Our starting design is a 79-residue helical minibinder that lays two of its helices against a DUF4390 domain-containing protein from Xanthomonadales. All the structures and binding outcomes here come from computation, and none has been measured.

Target: MPCWRVASTLAMAALLGGCGLGETPERAEILVVRRAASDSLEITQQLRFSEHMRETLDNGIPLRLAYRIDWCDRRRGEGQVIELRYSPLSRDYRMRRLADGEDRRFSRSSALFAALDRVRLPVKGDIPDCGGQISVALDLTSLPTPLRFPAFLEPSQWRLVSPEHAWSAAQP

Starting design: SNRALFKFYFKMYAGSYKRYMKRNGGRGKDEFLKQLWEVLKDTMLELGQSKDRFKELAYKFLGDDPDAYNYVIRRLNEL

Here is the predicted structure of the unmutated complex.
Amino acid sequence: MPCWRVASTLAMAALLGGCGLGETPERAEILVVRRAASDSLEITQQLRFSEHMRETLDNGIPLRLAYRIDWCDRRRGEGQVIELRYSPLSRDYRMRRLADGEDRRFSRSSALFAALDRVRLPVKGDIPDCGGQISVALDLTSLPTPLRFPAFLEPSQWRLVSPEHAWSAAQP
Amino acid sequence: SNRALFKFYFKMYAGSYKRYMKRNGGRGKDEFLKQLWEVLKDTMLELGQSKDRFKELAYKFLGDDPDAYNYVIRRLNEL
Repeated sequence: MPCWRVASTLAMAALLGGCGLGETPERAEILVVRRAASDSLEITQQLRFSEHMRETLDNGIPLRLAYRIDWCDRRRGEGQVIELRYSPLSRDYRMRRLADGEDRRFSRSSALFAALDRVRLPVKGDIPDCGGQISVALDLTSLPTPLRFPAFLEPSQWRLVSPEHAWSAAQP
Repeated sequence: SNRALFKFYFKMYAGSYKRYMKRNGGRGKDEFLKQLWEVLKDTMLELGQSKDRFKELAYKFLGDDPDAYNYVIRRLNEL
């Protein structure tokens, strides 16, 4: 009696859990992480920039994507930054990896955003087989102070934060 | 340029204010009008923009919200 009532309760909870399907999807999701080399990660991700974020970029204000990497083996975690910028003088978009200064140029914003579907991050030391956790967020603290008021009034338009993504370099 | 940047910020502030008031049914309007004025004023001063430019942008981006438009113009004239 108790076991099937518990199972029935869990089934009802699963059906009620469907009510959560109406939540607004996050603007960022990490889909795949793999070890590209002993000291390099490859991140496959989906980033959905809002119109506000895209207008900010188009006005020459940099957007910084902050990656947080926590290793499984309890070594100190890492932060990595990819900076997006539009240059009005050269009329191009740039993706700069702050760790090593790699700088890629794109003639259109659509090309920049397509390139963000898959990025490489250099990391310190050898990547452990057990992997770790990683997340990405738009760094709001890097934005000019004048954007504070719009971000306060419309936080959903300025929030780009992924869930933590657990991954492992070991294959079965 | 500072002139183009002030227009971008003004558009963003005004748009965010109007959408927020519509979404929240106008609650706290007086407080948010004060905040809208303060950030627009500070941005004008920081970017070295004139009162005439401010009035132009207020007409352009707040002209369809008479309460907001009249409030910020009144505060500007008191400055």

On the binder's first helix, Phe8 and Tyr9 sit around the target's Ile61, Met12 reaches its Trp158, and Lys11 and Arg19 pair with its Glu55 and Glu154. From the second helix, Phe32, Gln35, Leu36 and Val39 cover a hydrophobic stretch of the target made of Phe149, Phe152 and Leu153.

Every change is made in the binder. We compare each candidate with the best design so far, the reference, which is initially the starting design.

## Candidate 1: Leu5 and Met12

We begin with Leu5 to Phe and Met12 to Phe. Leu5 grazes the target's Ile61, while Met12 rests against its His52, Pro150 and Trp158. The candidate scores far below the reference, and no reliable bound arrangement emerges. A rigid ring may not fit where flexible methionine does, though either change could be responsible.

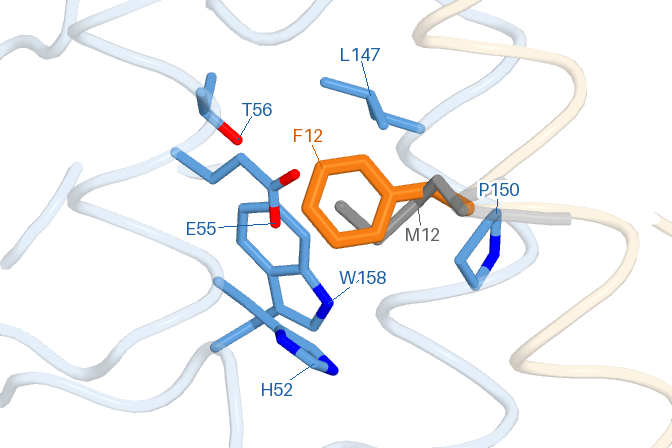
Met12 to Phe, with the old side chain gray, the new one orange, and target residues including His52, Pro150 and Trp158 blue. In every panel, a dashed line is a polar contact in that particular model; the text counts only contacts that most of the models share.

## Candidate 2: Phe8

Phe8 to Tyr adds a hydroxyl to the ring lying against the target's Glu55, Thr56, Asn59 and Ile61. The predicted loss is large. The binder can no longer be placed with confidence, perhaps because this site has no room for the hydroxyl or buries it without a partner.

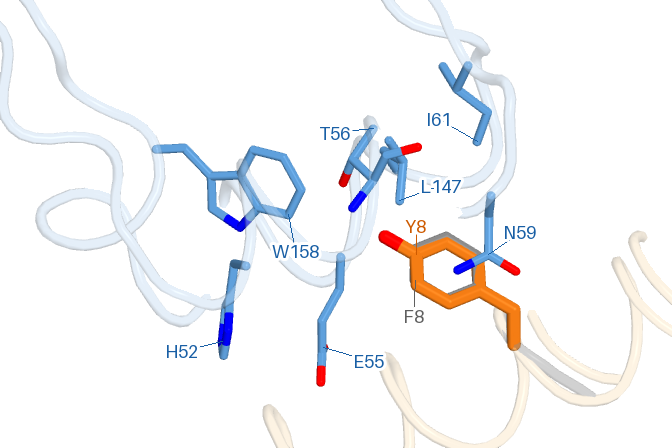
Phe8 to Tyr, overlaid on the earlier pose, near the target's Glu55, Thr56, Asn59 and Ile61.

## Candidate 3: Phe32

On the second helix, Phe32 to Leu shrinks a side chain that touches the target's Phe152 and Leu153. It scores level with the reference and is not kept. Leucine holds on to Leu153 alone, and binder Gln35 leaves the target's Phe149, so the lost contacts seem dispensable.

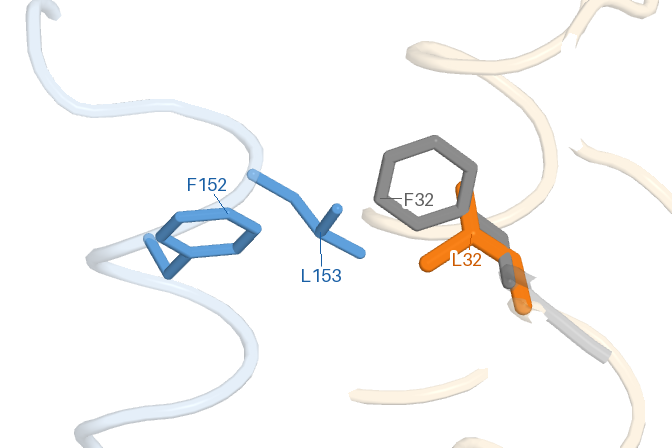
Phe32 to Leu beside the target's Phe152 and Leu153.

## Candidate 4: Phe8 and Tyr13

Phe8 to Gln replaces the ring beside the target's Ile61. With it comes Tyr13 to Phe, where tyrosine hydrogen-bonds to the backbone of the target's Pro146 and leans on Pro146, Phe149 and Pro150. The pair underperforms badly in silico, leaving no trustworthy pose. Lost ring packing is a plausible cause, but we cannot separate it from the missing hydroxyl.

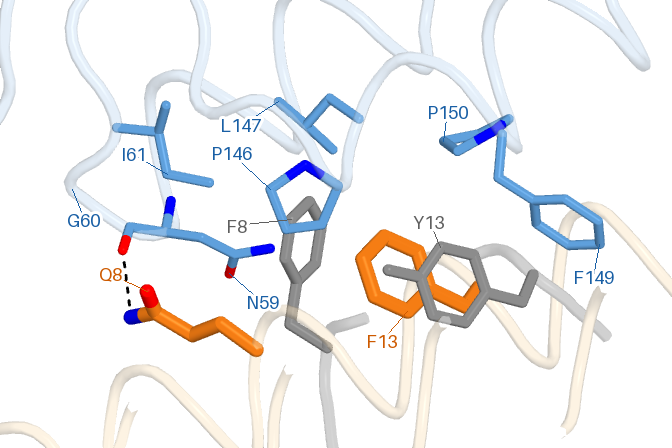
Phe8 to Gln and Tyr13 to Phe, with the target's Ile61, Pro146, Phe149 and Pro150.

## Candidate 5: Tyr9 and Arg23

Next are Tyr9 to Val and Arg23 to Val. On the target, Tyr9 covers Ile61, Pro146 and Leu147, and Arg23 hydrogen-bonds to the Leu153 backbone. We get a large predicted loss and an uncertain placement. Valine is probably too short for either job, and it also favors helices poorly.

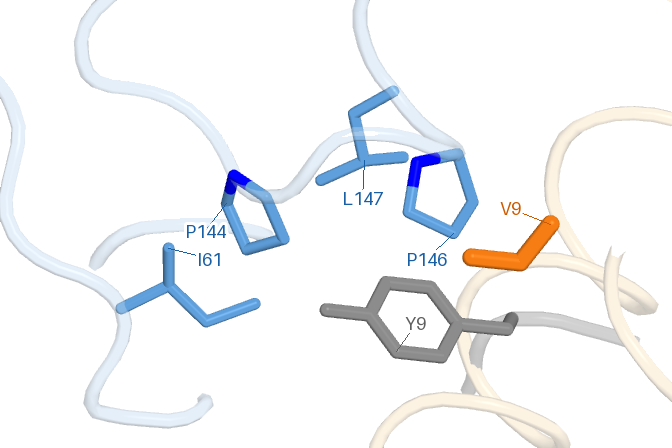
Tyr9 to Val facing the target's Ile61, Pro146 and Leu147.

## Candidate 6: Lys11

Lys11 to Gln neutralizes the side chain that forms a salt bridge with the target's Glu55. This one scores below the reference. Glutamine finds no lasting partner on the target, which suggests that the positive charge matters here.

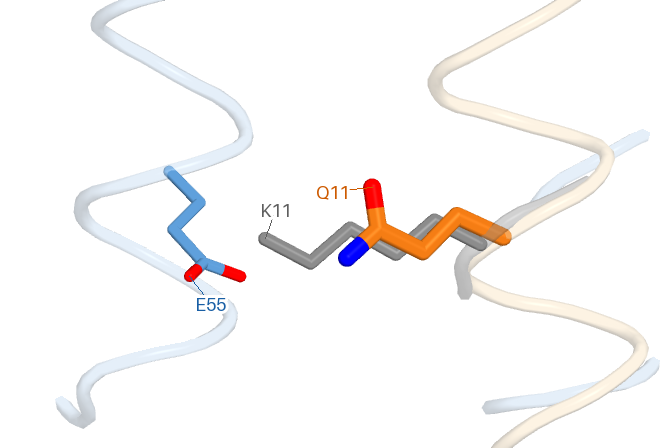
Lys11 to Gln opposite the target's Glu55.

## Candidate 7: Leu5 and Phe32

Leu5 to Arg alters a light contact with the target's Ile61, and Phe32 to Met replaces the ring on its Phe152 and Leu153. The result is a predicted loss, without a dependable pose. Since position 32 tolerates leucine, suspicion leans toward the new charge beside hydrophobic Ile61.

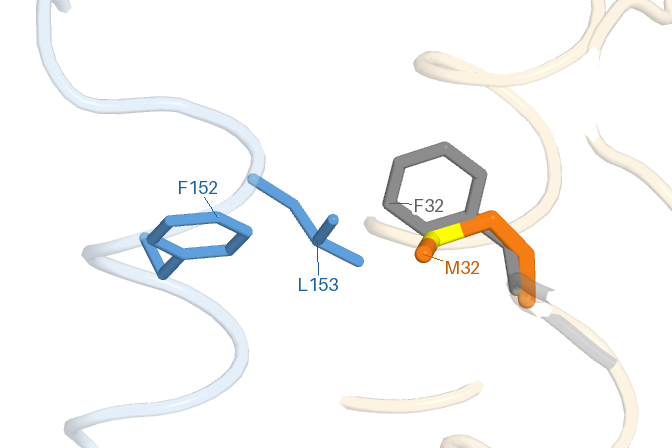
Phe32 to Met near the target's Phe152 and Leu153.

## Candidate 8: Phe8

Phe8 to Ser puts a small polar group where the ring meets the target's Glu55, Thr56, Asn59 and Ile61. It scores far below the reference, with its docking unresolved. Given the tyrosine and glutamine results, this site appears to want both the bulk and the nonpolar tip of phenylalanine.

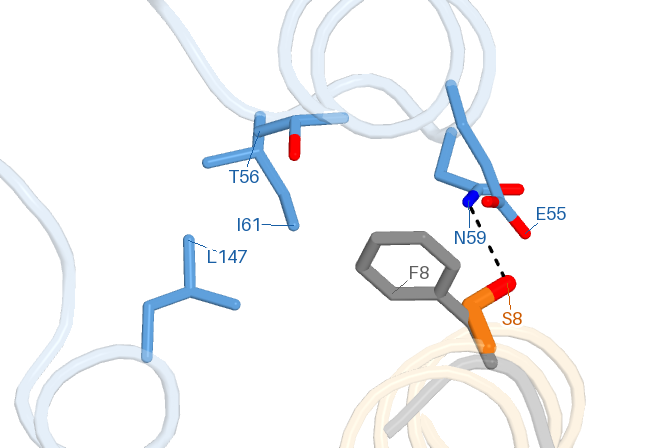
Phe8 to Ser among the target's Glu55, Thr56, Asn59 and Ile61.

## Candidate 9: Arg19 and Phe32

Now Arg19 to Lys accompanies Phe32 to Met. On the target, Arg19 hydrogen-bonds to His52 and forms a salt bridge with Glu154, while Phe32 touches Phe152 and Leu153. The prediction is essentially unchanged, so the reference stays. Lysine loses His52 but keeps the bridge, and methionine just brushes the target's Phe149 and Leu153. Charge may be the main requirement at position 19.

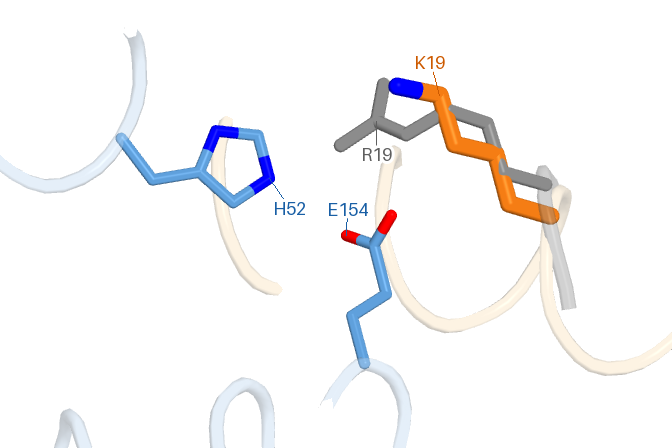
Arg19 to Lys with the target's His52 and Glu154.

## Candidate 10: Tyr9 and Met12

Tyr9 to Glu replaces the ring over the target's Ile61, Pro146 and Leu147, and Met12 to Thr shortens the side chain reaching its His52, Pro150 and Trp158. In silico, this candidate underperforms severely. No clear pose remains, but a charge against nonpolar surface and an underfilled pocket could each be costly.

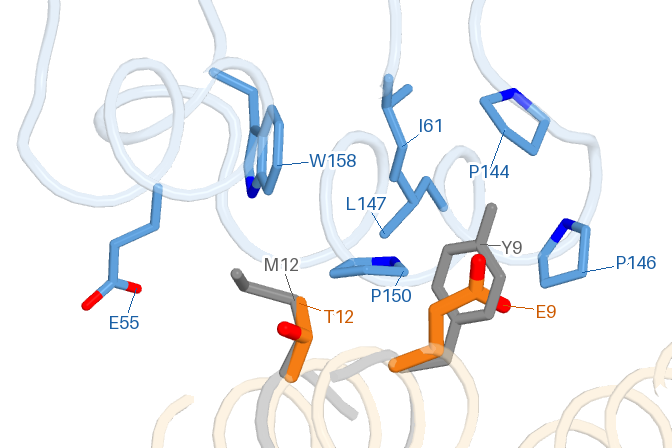
Tyr9 to Glu and Met12 to Thr, with the target's Ile61, Pro146, Leu147 and Trp158.

## Candidate 11: Ser16 and Thr43

Consider Ser16 to Asn with Thr43 to Ile. Ser16 nestles against the target's Pro150, Leu153 and Glu154, hydrogen-bonding to the last, while Thr43 on the second helix skims its Pro146. A large predicted loss follows, and the binder's position becomes unclear. Asparagine may crowd a tight spot, although the isoleucine could also contribute.

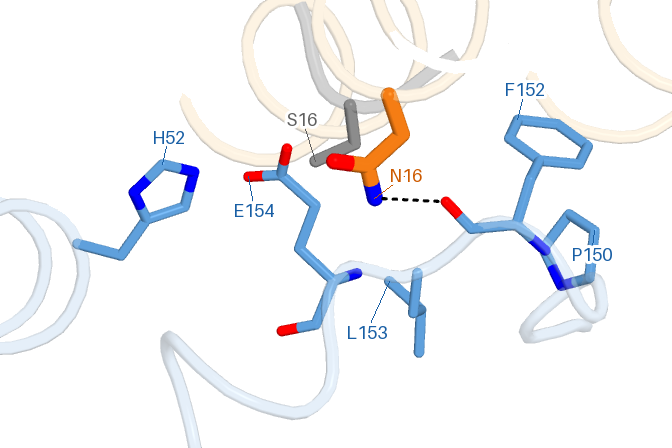
Ser16 to Asn beside the target's Pro150, Leu153 and Glu154.

## Candidate 12: Leu5 and Arg19

Leu5 to Met changes the glancing contact with the target's Ile61, and Arg19 to Leu replaces the partner of its His52 and Glu154. Together they score far below the reference and give no convincing pose. Leucine, unlike lysine, cannot form the salt bridge, which is the likelier explanation.

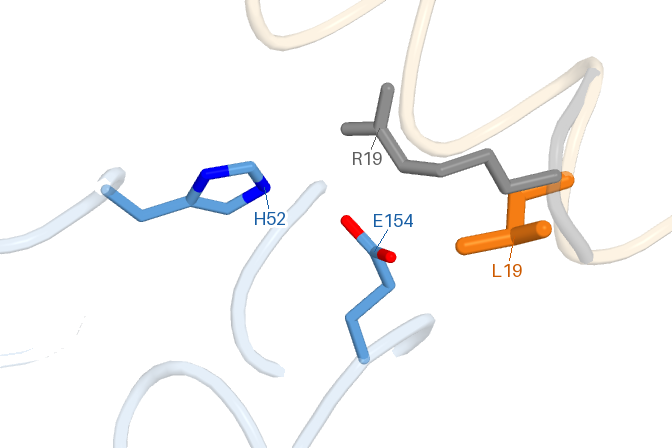
Arg19 to Leu facing the target's His52 and Glu154.

## Candidate 13: Arg53

Arg53 to Tyr lies on the binder's third helix, where arginine has no persistent contact with the target. The predicted gain is large, and this becomes the reference.

Tyrosine makes no steady contact either, but the interface shifts. Binder Tyr9, Met12 and Val39 pick up the target's Pro144, Leu147 and Pro146, respectively. Meanwhile Met12 leaves the target's Pro150, and binder Tyr13 loses both its packing and its hydrogen bond with Pro146. These exchanges do not clearly explain the gain; the change may act through how the binder's helices settle together.

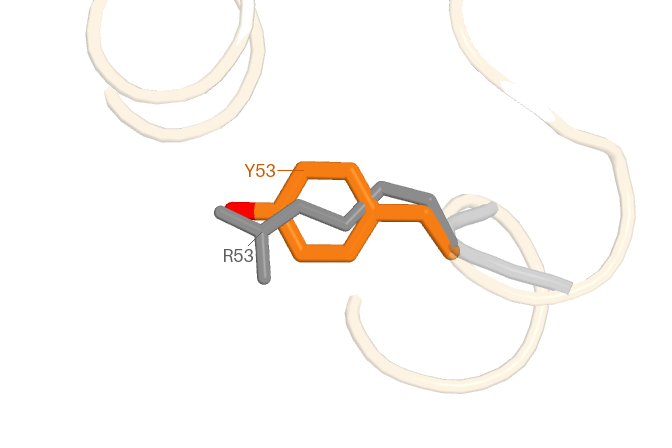
Arg53 to Tyr, with the old binder overlaid on the new pose and no target residue near enough to draw.

## Candidate 14: Tyr13 and Glu31

Tyr13 to Gly removes a ring that now touches the target's Phe149 and Pro150, while Glu31 to Leu alters a second-helix residue with no steady target contact. The pair outperforms the reference in silico, and both changes carry forward.

Glycine only grazes Pro150, and leucine stays off the target. However, binder Phe32 and Leu36 regain contact with the target's Phe152 and Phe149, respectively. Removing the ring may let the second helix close in, or leucine may stabilize that helix; we cannot credit either alone.

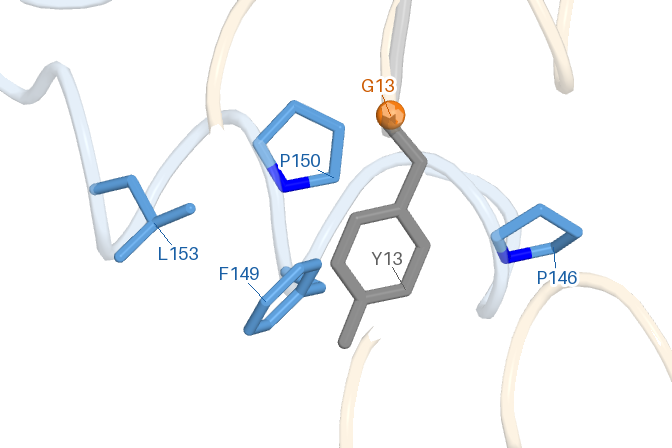
Tyr13 to Gly near the target's Pro146, Phe149 and Pro150.

## Candidate 15: Leu36

Leu36 to Asn puts an amide where leucine rests on the target's Phe149. It scores below the new reference. Asparagine still touches that ring, but binder Val39 no longer does. The aromatic surface probably prefers a nonpolar neighbor.

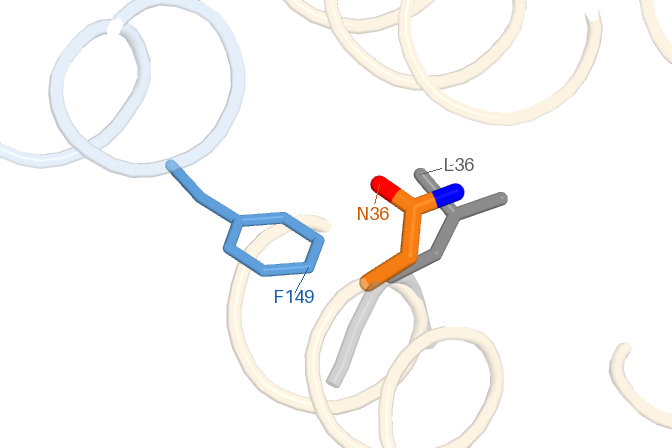
Leu36 to Asn against the target's Phe149.

## Candidate 16: Tyr20 and Phe32

Here we have Tyr20 to Lys and Phe32 to Leu. Both rings touch the target's Leu153, and Phe32 also meets its Phe149 and Phe152. There is no appreciable predicted gain or loss, and neither change is kept. Both replacements contact only Leu153, suggesting that aliphatic carbons can cover it adequately.

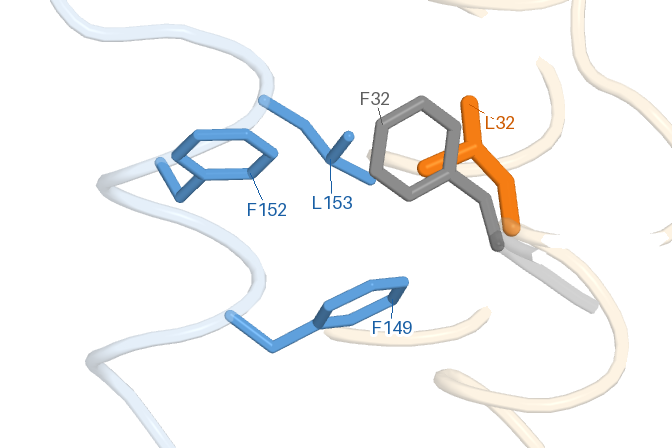
Phe32 to Leu with the target's Phe149, Phe152 and Leu153.

## Candidate 17: Gly13

Gly13 to Ile adds bulk where glycine lightly meets the target's Pro150. It scores on a par with the reference, which stands. Isoleucine reaches the target's Pro146, Phe149 and Pro150, but binder Phe32 and Val39 lose the target's Phe152 and Pro146, respectively. What one helix gains, the other seems to give up.

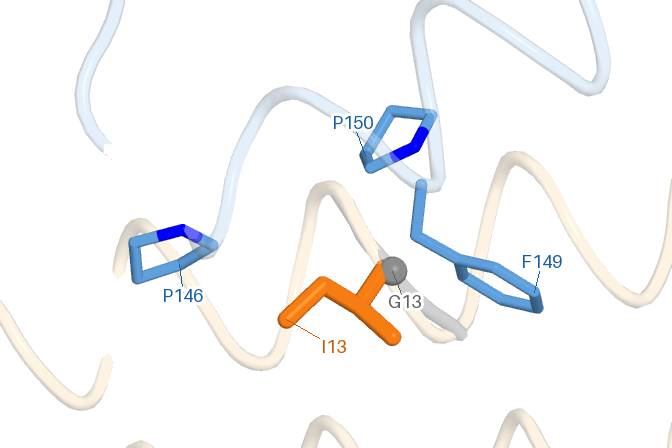
Gly13 to Ile beside the target's Pro146, Phe149 and Pro150.

## What the predictions favor

The best design is candidate 14, carrying Arg53 to Tyr, Tyr13 to Gly and Glu31 to Leu. It scores far above the start, with a confidently predicted interface.

Final design: SNRALFKFYFKMGAGSYKRYMKRNGGRGKDLFLKQLWEVLKDTMLELGQSKDYFKELAYKFLGDDPDAYNYVIRRLNEL

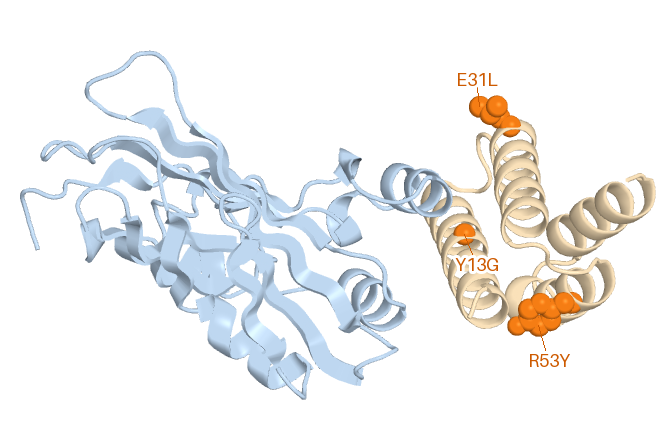
The final complex, with the target pale blue, the binder pale orange, and side chains that differ from the start as orange spheres.

The predictions favor a first helix with phenylalanine at position 8 and positive charges at 11 and 19, facing the target's Glu55 and Glu154. They also favor keeping binder Tyr9, Met12 and the small Ser16, although that evidence comes from paired changes.

On the second helix, they favor nonpolar Leu36, which joins Val39 over the target's Phe149. Binder positions 13, 20 and 32 accept more variety. Away from the interface, tyrosine at binder position 53 brings the largest predicted gain.

The changes to avoid are those that add polarity at 8 or 36, remove the charge at 11 or, less certainly, at 19, or reshape the side chains at 9, 12 and 16.